# Reading a charged helical site on 7,8-dihydroneopterin aldolase

A glutamate on a target helix dominated this site, flanked by small and oily side chains. Any binder settling here had to satisfy its negative charge while also filling the greasy ground beside it. The target was 7,8-dihydroneopterin aldolase, an enzyme of folate biosynthesis, and the binder was an antibody Fv. Every verdict on binding below came from a score calculated on a predicted interface; the structures were modelled too, and nothing was measured.

Target sequence: MPLISRHVFVEGLKVEAAIGVYDYEHGRTQPLIIDADIRIGLHLIKGLKDTLNYEMVGNLARDLIARGHIKLVETLAEDLAEAVLALPQAEEVRIRISKPEALADAERSGCTVVMRK

Starting binder, heavy and light chains: VH: QVQLVESGPALVKPTQTLTLTCSFSGFSGDIKFVGASWIRQPPGKALEWLALIIAVRLNRYSSSLKTRLTISKDTSKSQVVLTMTNMDPVDTATYYCARLFIVNSDYRGTLDLWGRGTLVTVSS VL: QPVLTQPPSASGTPGQRVTISCSGSSSNIGSNDVSWYQQVPGTAPKLLIYGDDERPSGVPDRFSGSKSATSASLAISGLQSEDEADYYCAASVPILGGSAVFGGGTKLTVL

The predicted pose of the binder on its target:
């Protein structure tokens, strides 16, 4: 039986966050782009209870953002990865958080974290 | 098999801060990804939920007690810690910690493993 | 936060079926999974039912749960003397907000 891995993903998730260390980033929010790729268990999938609901990525991200200003995108990425891995089906997660407005001559820049249980 | 053991003072004076520790034993993994909750039960009364923690920055508190409660994890010691400020005699109760089991479909927790509880008496 | 209401007591004889009700609202029971906890006097609570009607490993199939939009029910068939305990319903703890809520408890006596 050749199934080696199963992944649930979200790409291009847009959120607004108070984030960054520079003066121009304080007192405002900026857009972030979140990409998440979550390896889940290889058990038999019969219904919604057996898989991971990818809506949780955005919900967890917004909960973390609501706690106040975040200095580093690395911190948000690590906290989100940890929160996703607390979900029972998640075995490994790759979180990428991009700041599309950070560099004028780049589409976006940011941080990728990979975390495993 | 995993066991949860609550520890802390048996007697606390009014206005003092209570610190309770929940130790996970028999657990081979990292409690970093394990959810936990604190619940209390005054003598002869119903269960009352206090707080939960799922990740370092993902925690929730009883709305009526939130200004008095802090929950945290010490992953190096496999412990979950509850702090409750400004204790009063009405806070006399058995305090339980419990493991949070998250049901994937609803992302809601149930308390699937409980510690034995520790009685805290608040008296002058 | 809305209170879950349980009858303060219930009773039955060995071999019979007993039900324990848990009344709430659409905002707690209707919007959340219901769990049930058994507490033998002098001991810690034990999870009996989760997800409205699911049993953890080790819980006999004579325990069953059900729910409607505003209420939940625990049924115990084939009642045994060791079932004498307090029973609590609870709305599941929402990880994205809200607060957990327990019912007031029902003392079950086996006659």

Numbering runs sequentially along each chain. The glutamate is target Glu82. In the starting model, heavy-chain Lys32, Phe33 and Ala55 lay against it, and Phe33 also reached target Leu85, Met115 and Lys117. Heavy-chain Arg57 paired with target Asp79, and its backbone hydrogen-bonded to target Arg67. Heavy-chain Arg60 paired with target Asp63, and light-chain Glu54 with target Lys49. This starting binder was the first template.

## Heavy-chain Ile102Thr / light-chain Glu54Val

Binding of this binder to the target, given heavy-chain Ile102Thr/light-chain Glu54Val, was predicted to drop. The template stayed as it was. In it, Ile102, in CDR-H3, rested on target Pro88, while Glu54, in CDR-L2, formed a salt bridge with target Lys49. The candidate's model was too uncertain to show what replaced those contacts. Valine has no charge to offer a lysine, which may have contributed, but the two edits were not separated.

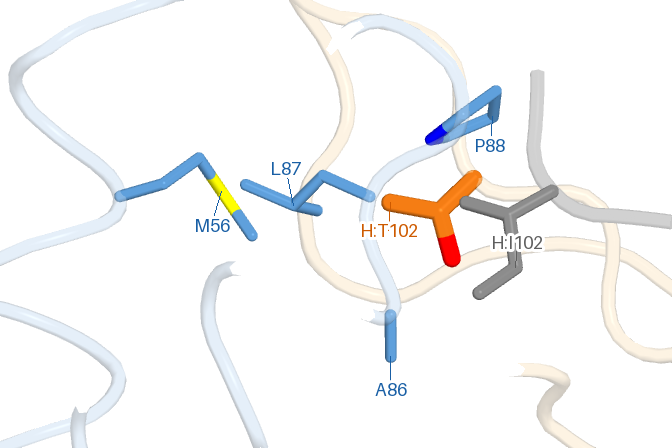
Heavy-chain Ile102Thr near target Met56, Ala86, Leu87 and Pro88, with the old side chain gray, the new one orange and target residues blue. In every panel, a dashed line is a polar contact in that particular model; the text counts only contacts that most of the models share.

## Light-chain Ile95Ser

The sequence containing light-chain Ile95Ser was predicted to bind the target more tightly, and it became the template. Residue 95, in CDR-L3, had no steady target contact before or after. Elsewhere, heavy-chain Ile54 now met target Ala83, Leu58 met target Leu64, and Tyr107 hydrogen-bonded to target Asp63; light-chain Leu96 let go of target Asn59. Serine is smaller and more polar than isoleucine, so the effect may have been indirect, but the contacts do not show how.

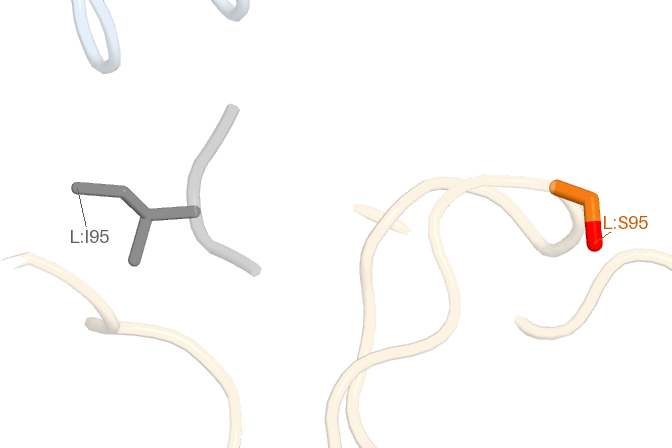
Light-chain Ile95Ser, with the old binder laid onto the new pose and no target residue close enough to be drawn.

## Heavy-chain Arg57Tyr / light-chain Tyr50Leu/Glu54Ile

With heavy-chain Arg57Tyr and light-chain Tyr50Leu/Glu54Ile introduced into the binder, binding to the target was predicted to weaken greatly. The template was kept. Its Arg57, in CDR-H2, held target Asp79 through a salt bridge, lay against target Thr75 and Asp79, and hydrogen-bonded to target Arg67 through its backbone. Light-chain Tyr50, a framework residue, and Glu54 only grazed target Lys49. The new contacts could not be read reliably. Tyrosine cannot replace arginine's positive charge, a plausible part of the loss, though three edits came together.

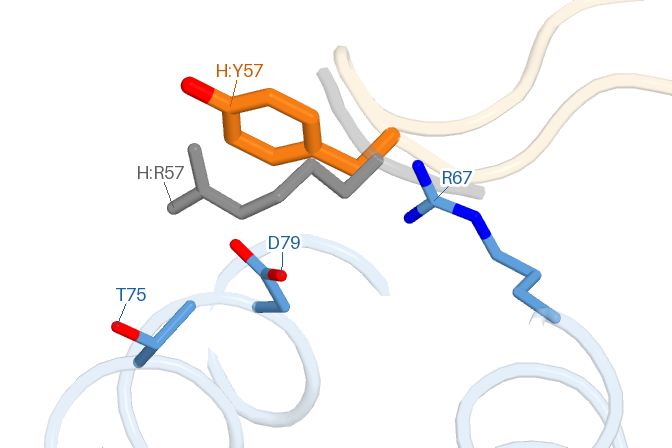
Heavy-chain Arg57Tyr near target Arg67, Thr75 and Asp79.

## Heavy-chain Phe33Leu/Arg57Lys/Arg108Gln

Heavy-chain Phe33Leu/Arg57Lys/Arg108Gln likely made the binder, relative to the template, a looser binder by prediction, so none of the three was carried forward. Leu33, in CDR-H1, kept target Glu82 and Leu85 but lost Met115 and Lys117. Lys57 preserved both the salt bridge to target Asp79 and the backbone bond to target Arg67. Gln108, in CDR-H3, lost Arg108's salt bridge to target Asp63. The pose also shifted: Lys32 paired with target Glu82, while Ile54 and Ala55 lost their contacts there. Leucine's smaller, non-aromatic side chain may have covered less of the site, but no single edit can be blamed.

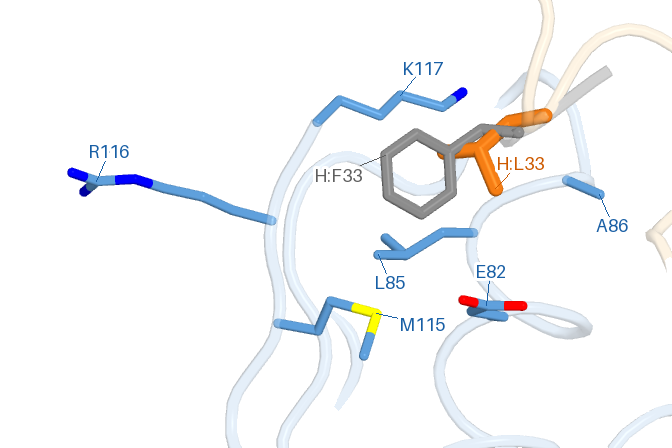
Heavy-chain Phe33Leu near target Glu82, Leu85, Ala86, Met115, Arg116 and Lys117.

## Heavy-chain Val56Lys

Carrying heavy-chain Val56Lys, the binder was predicted to attach to the target with about equal firmness, and the template did not change. Residue 56, in CDR-H2, hydrogen-bonded to target Glu82 through its backbone both before and after. The new lysine added no modelled salt bridge, despite the acidic surroundings. The preserved backbone contact fits the flat result.

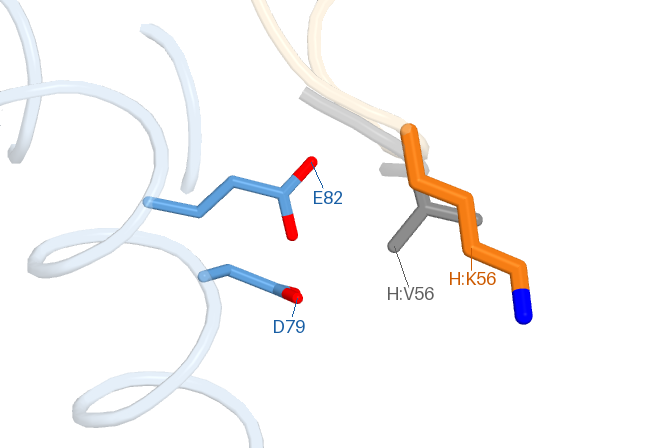
Heavy-chain Val56Lys near target Asp79 and Glu82.

## Heavy-chain Lys32Arg/Asn59Ser/Arg60Tyr

For the mutant heavy-chain Lys32Arg/Asn59Ser/Arg60Tyr, predicted target binding was enhanced, and all three edits entered the template. Arg32, in CDR-H1, kept Lys32's place against target Glu82 and added a salt bridge. In CDR-H2, residue 59 merely brushed target Arg67 either way, while Tyr60 exchanged Arg60's salt bridge with target Asp63 for a hydrogen bond and packing. Val56 also settled against Glu82. Tyrosine can combine polar and aromatic contact, which may suit Asp63, but the credit belongs to the set.

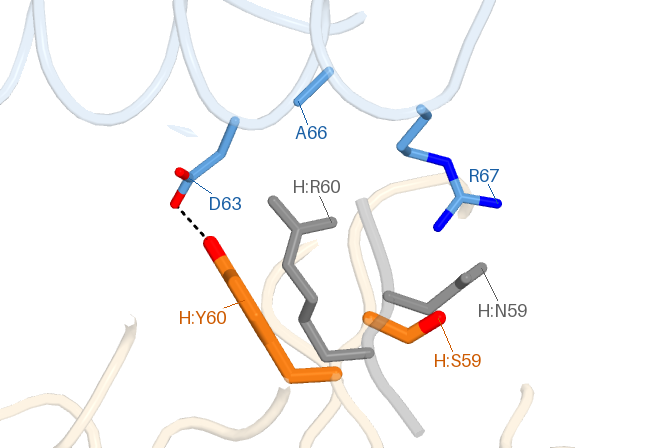
Heavy-chain Arg60Tyr and Asn59Ser near target Asp63, Ala66 and Arg67.

## Heavy-chain Phe33Leu/Arg57Lys/Tyr60Trp

Binding of this binder to the target, given heavy-chain Phe33Leu/Arg57Lys/Tyr60Trp, was predicted to drop sharply. The template stood. Leu33 kept target Leu85 and Lys117 but lost Glu82 and Met115. Lys57 retained its predecessor's contacts with target Asp79 and Arg67. Trp60 still lay on target Asp63 without Tyr60's hydrogen bond. Val56 lost both contacts with Glu82, and light-chain Glu54 lost its salt bridge to target Lys49. Leucine's smaller surface is again a possible factor, within a joint result.

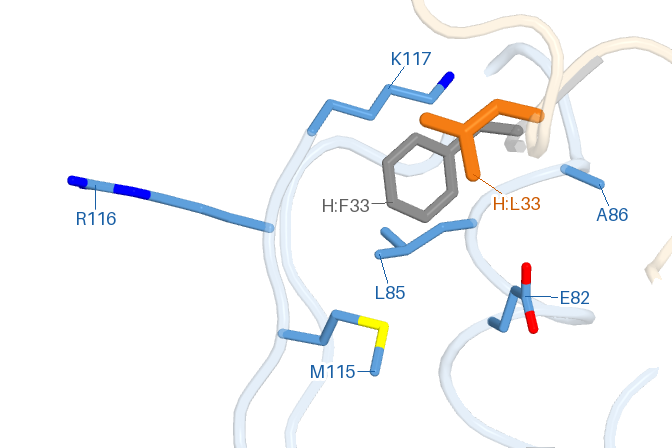
Heavy-chain Phe33Leu near target Glu82, Leu85, Ala86, Met115, Arg116 and Lys117.

## Heavy-chain Val103Tyr

The sequence containing heavy-chain Val103Tyr was predicted to bind the target more loosely, and the template was retained. Val103, in CDR-H3, had no steady target contact, and Tyr103 only skimmed target Lys49. Around it, Ile102 moved from target Leu87 to Pro88, Ser105 reached Leu52, Arg57 reached Thr75, and Arg108 lost its salt bridge to Asp63. The larger tyrosine may have disturbed the loop, though the mixed contact changes do not settle the cause.

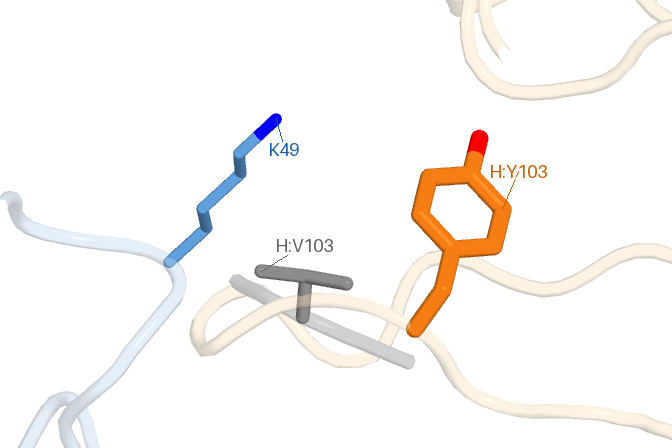
Heavy-chain Val103Tyr near target Lys49.

## Heavy-chain Arg32Lys/Arg108Phe

With heavy-chain Arg32Lys/Arg108Phe introduced into the binder, binding to the target was predicted to stay about the same. The pair was not carried forward. Lys32 still lay on target Glu82 but lost the salt bridge Arg32 had made. Phe108 had no steady target contact, whereas Arg108 had paired with target Asp63. Heavy-chain Phe101 gained target Pro88, and light-chain Glu54 lost target Lys49. The contacts do not explain why these losses cost so little.

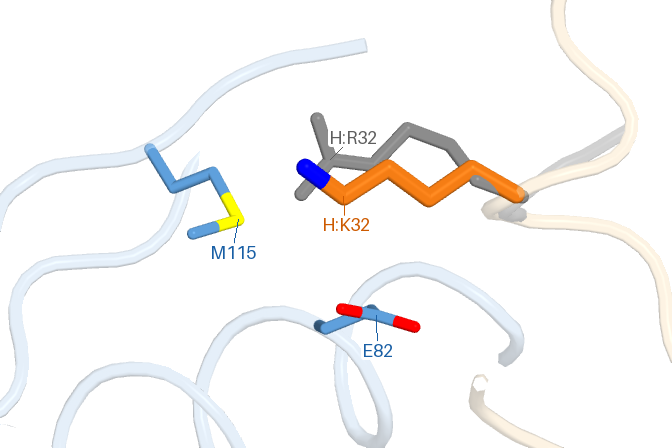
Heavy-chain Arg32Lys near target Glu82 and Met115.

## Heavy-chain Arg32Gly/Ser59Asp/Ser105Pro

Heavy-chain Arg32Gly/Ser59Asp/Ser105Pro likely made the binder, relative to the template, a much looser binder by prediction. The template remained in place. Gly32 only grazed target Glu82, losing Arg32's packing and salt bridge. Asp59 gained a salt bridge with target Arg67, while residue 105, in CDR-H3, made only marginal contact with target Asn53 and Met56 throughout. Val56 also lost its backbone bond to Glu82. Glycine has no side chain with which to answer that glutamate, a likely contributor, though the proline could have mattered too.

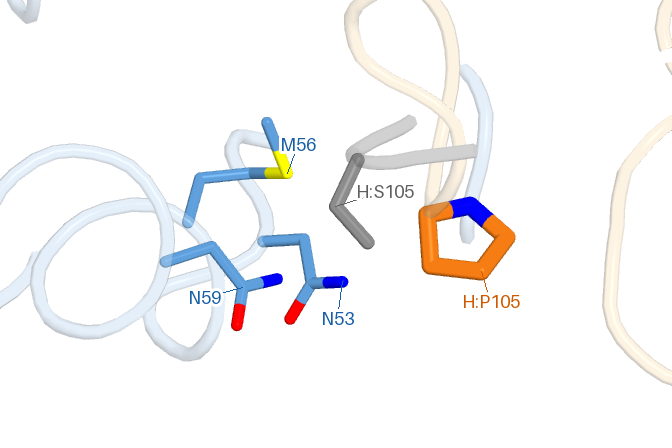
Heavy-chain Ser105Pro near target Asn53, Met56 and Asn59.

## Heavy-chain Phe101Val/Asn104Asp

Carrying heavy-chain Phe101Val/Asn104Asp, the binder was predicted to attach to the target with about equal firmness; neither edit was kept. Both positions are in CDR-H3. Residue 101 had no steady target contact in either form. Asn104 had lightly touched target Leu48, Asn53 and Met56, whereas Asp104 hydrogen-bonded to Asn53. Arg57 now sat near the like-charged target Arg67, which may have offset that gain.

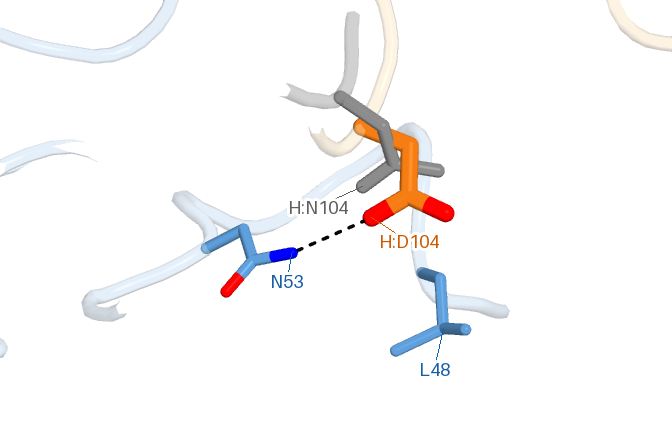
Heavy-chain Asn104Asp near target Leu48 and Asn53.

## Heavy-chain Phe33Trp/Leu58Val

For the mutant heavy-chain Phe33Trp/Leu58Val, predicted target binding was greatly diminished, and the template was left alone. Trp33 held target Glu82, Leu85 and Lys117 but lost Met115. Val58, in CDR-H2, left target Asp63, kept Leu64 and gained Asp79 and Ala83. Arg57 gained a salt bridge with target Glu78, yet Ala55 lost Ala83, Val56 lost its packing on Glu82, and Tyr60 lost its hydrogen bond to Asp63. Tryptophan's extra bulk may have displaced neighbors, but the valine remains a possible cause.

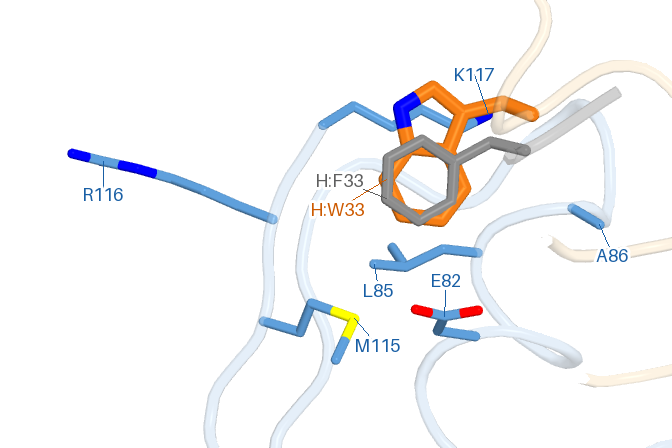
Heavy-chain Phe33Trp near target Glu82, Leu85, Ala86, Met115, Arg116 and Lys117.

## Heavy-chain Arg57Lys

Binding of this binder to the target, given heavy-chain Arg57Lys alone, was predicted to drop, so Arg57 stayed in the template. Lys57 kept the backbone bond to target Arg67 and still lay on target Asp79, but this time the salt bridge to Asp79 was gone. Light-chain Glu54 also lost target Lys49. Since both residues are positively charged, arginine's larger charged group may be what suited this spot.

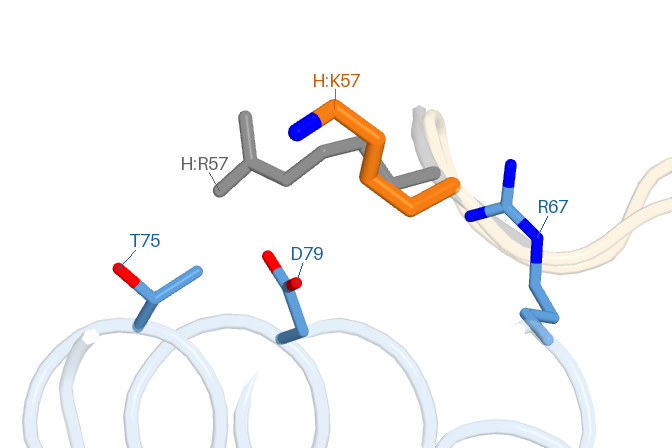
Heavy-chain Arg57Lys near target Arg67, Thr75 and Asp79.

## Heavy-chain Ala55Tyr/Val56Pro

The sequence containing heavy-chain Ala55Tyr/Val56Pro was predicted to bind the target far more loosely. The template was unchanged. Its Ala55 nestled against target Glu82 and Ala83, and Val56 met Glu82 through both packing and a backbone hydrogen bond. The candidate's model was too unsure to reveal the new arrangement. Tyrosine is much bulkier than alanine and may not have fitted, but the proline could equally have done the damage.

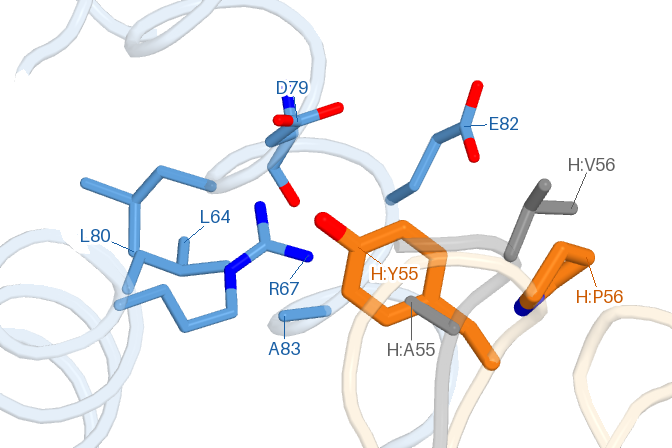
Heavy-chain Ala55Tyr and Val56Pro near target Leu64, Arg67, Asp79, Leu80, Glu82 and Ala83.

## Heavy-chain Arg108Tyr

With heavy-chain Arg108Tyr introduced into the binder, binding to the target was predicted to stay about the same, and Arg108 remained in the template. Arg108 had paired with target Asp63; Tyr108 made no steady target contact. That salt bridge therefore seemed to add little here, perhaps because Tyr60 also engaged Asp63.

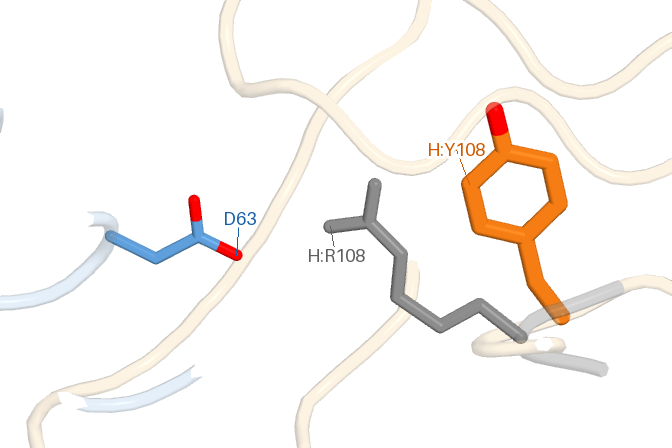
Heavy-chain Arg108Tyr near target Asp63.

## Heavy-chain Asn104Asp/Leu111Phe

Heavy-chain Asn104Asp/Leu111Phe likely made the binder, relative to the template, a tighter binder by prediction, and both edits were carried forward. Asp104 replaced Asn104's light touches with a hydrogen bond to target Asn53. Residue 111, also in CDR-H3, had no steady target contact in either form, while Tyr107 gained packing on target Asp63. Asn104Asp with Phe101Val had been flat, so Phe111 may have helped indirectly, or Phe101Val may have masked a benefit; the contacts cannot decide.

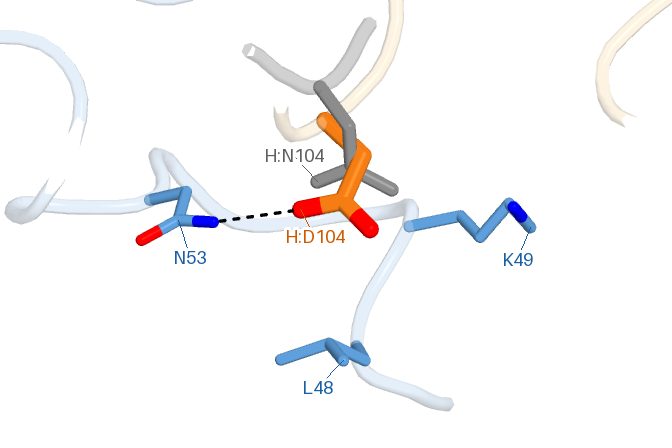
Heavy-chain Asn104Asp near target Leu48, Lys49 and Asn53.

## Heavy-chain Val103Tyr/Thr110Asn

Carrying heavy-chain Val103Tyr/Thr110Asn, the binder was predicted to attach to the target less firmly, and the template held. Tyr103 lost even Val103's faint touch on target Lys49, and residue 110, in CDR-H3, had no steady target contact before or after. Asp104 lost its hydrogen bond to target Asn53, though Asp106 gained one. Ser105 reached target Leu52, Tyr107 traded Asn59 for Leu87, and Ile54 lost Ala83. Tyrosine's size may again have unsettled the loop.

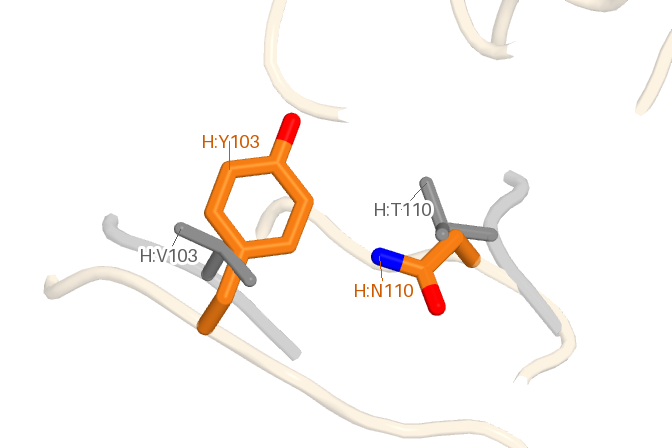
Heavy-chain Val103Tyr and Thr110Asn, with the old binder laid onto the new pose and no target residue close enough to be drawn.

## The final design

The best design was the template carrying light-chain Ile95Ser and heavy-chain Lys32Arg/Asn59Ser/Arg60Tyr/Asn104Asp/Leu111Phe. It was predicted to bind far better than the starting binder, with a confidently modelled interface.

Final binder, heavy and light chains: VH: QVQLVESGPALVKPTQTLTLTCSFSGFSGDIRFVGASWIRQPPGKALEWLALIIAVRLSYYSSSLKTRLTISKDTSKSQVVLTMTNMDPVDTATYYCARLFIVDSDYRGTFDLWGRGTLVTVSS VL: QPVLTQPPSASGTPGQRVTISCSGSSSNIGSNDVSWYQQVPGTAPKLLIYGDDERPSGVPDRFSGSKSATSASLAISGLQSEDEADYYCAASVPSLGGSAVFGGGTKLTVL

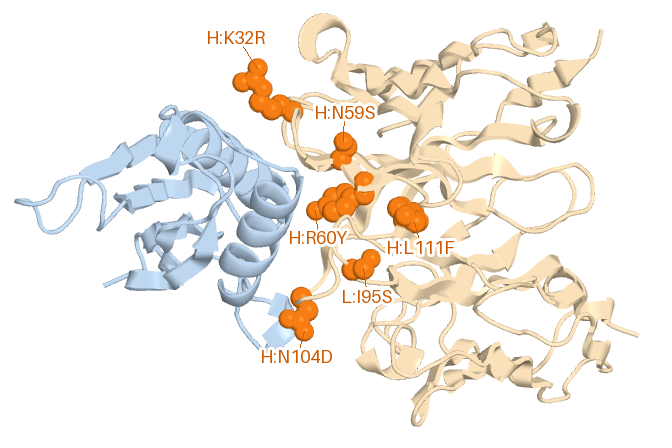
The whole final complex, with the target pale blue, the binder pale orange and the side chains that differ from the start shown as orange spheres.

## What this target wants from a binder

The predictions favored a heavy-chain-led interface around target Glu82, Asp79 and Asp63. At heavy-chain 57 they favored arginine: lysine lost ground alone and in two combinations, and tyrosine fell far behind in a third. At 33 they favored phenylalanine, which spans Glu82, Leu85, Met115 and Lys117; leucine and tryptophan appeared only in losing combinations, so that preference is less certain.

At 32, a basic side chain facing Glu82 looked sensible. Arginine arrived in a winning set, lysine was level alongside Arg108Phe, and glycine belonged to a losing set. Small Ala55 and the backbone bond at 56 also looked worth protecting. Lysine was tolerated at 56, but the tyrosine-proline pair was not.

For Asp63, tyrosine at 60 was the favored partner, with the caveat that it was never tested alone. Leu58 and Tyr107 supported the same area. Position 108 was forgiving: tyrosine alone was neutral, as was phenylalanine in a pair, while glutamine was tried only in a losing set.

In CDR-H3, the predictions favored keeping valine at 103, since tyrosine lost both alone and in a pair. Aspartate at 104 could reach target Asn53, but its benefit appeared only with Leu111Phe. An oily residue at 102 suited target Ala86 and Leu87, though threonine there was tested only alongside a light-chain edit. Finally, light-chain Ile95Ser was favored without touching the target, a reminder that residues outside the contact surface can matter too.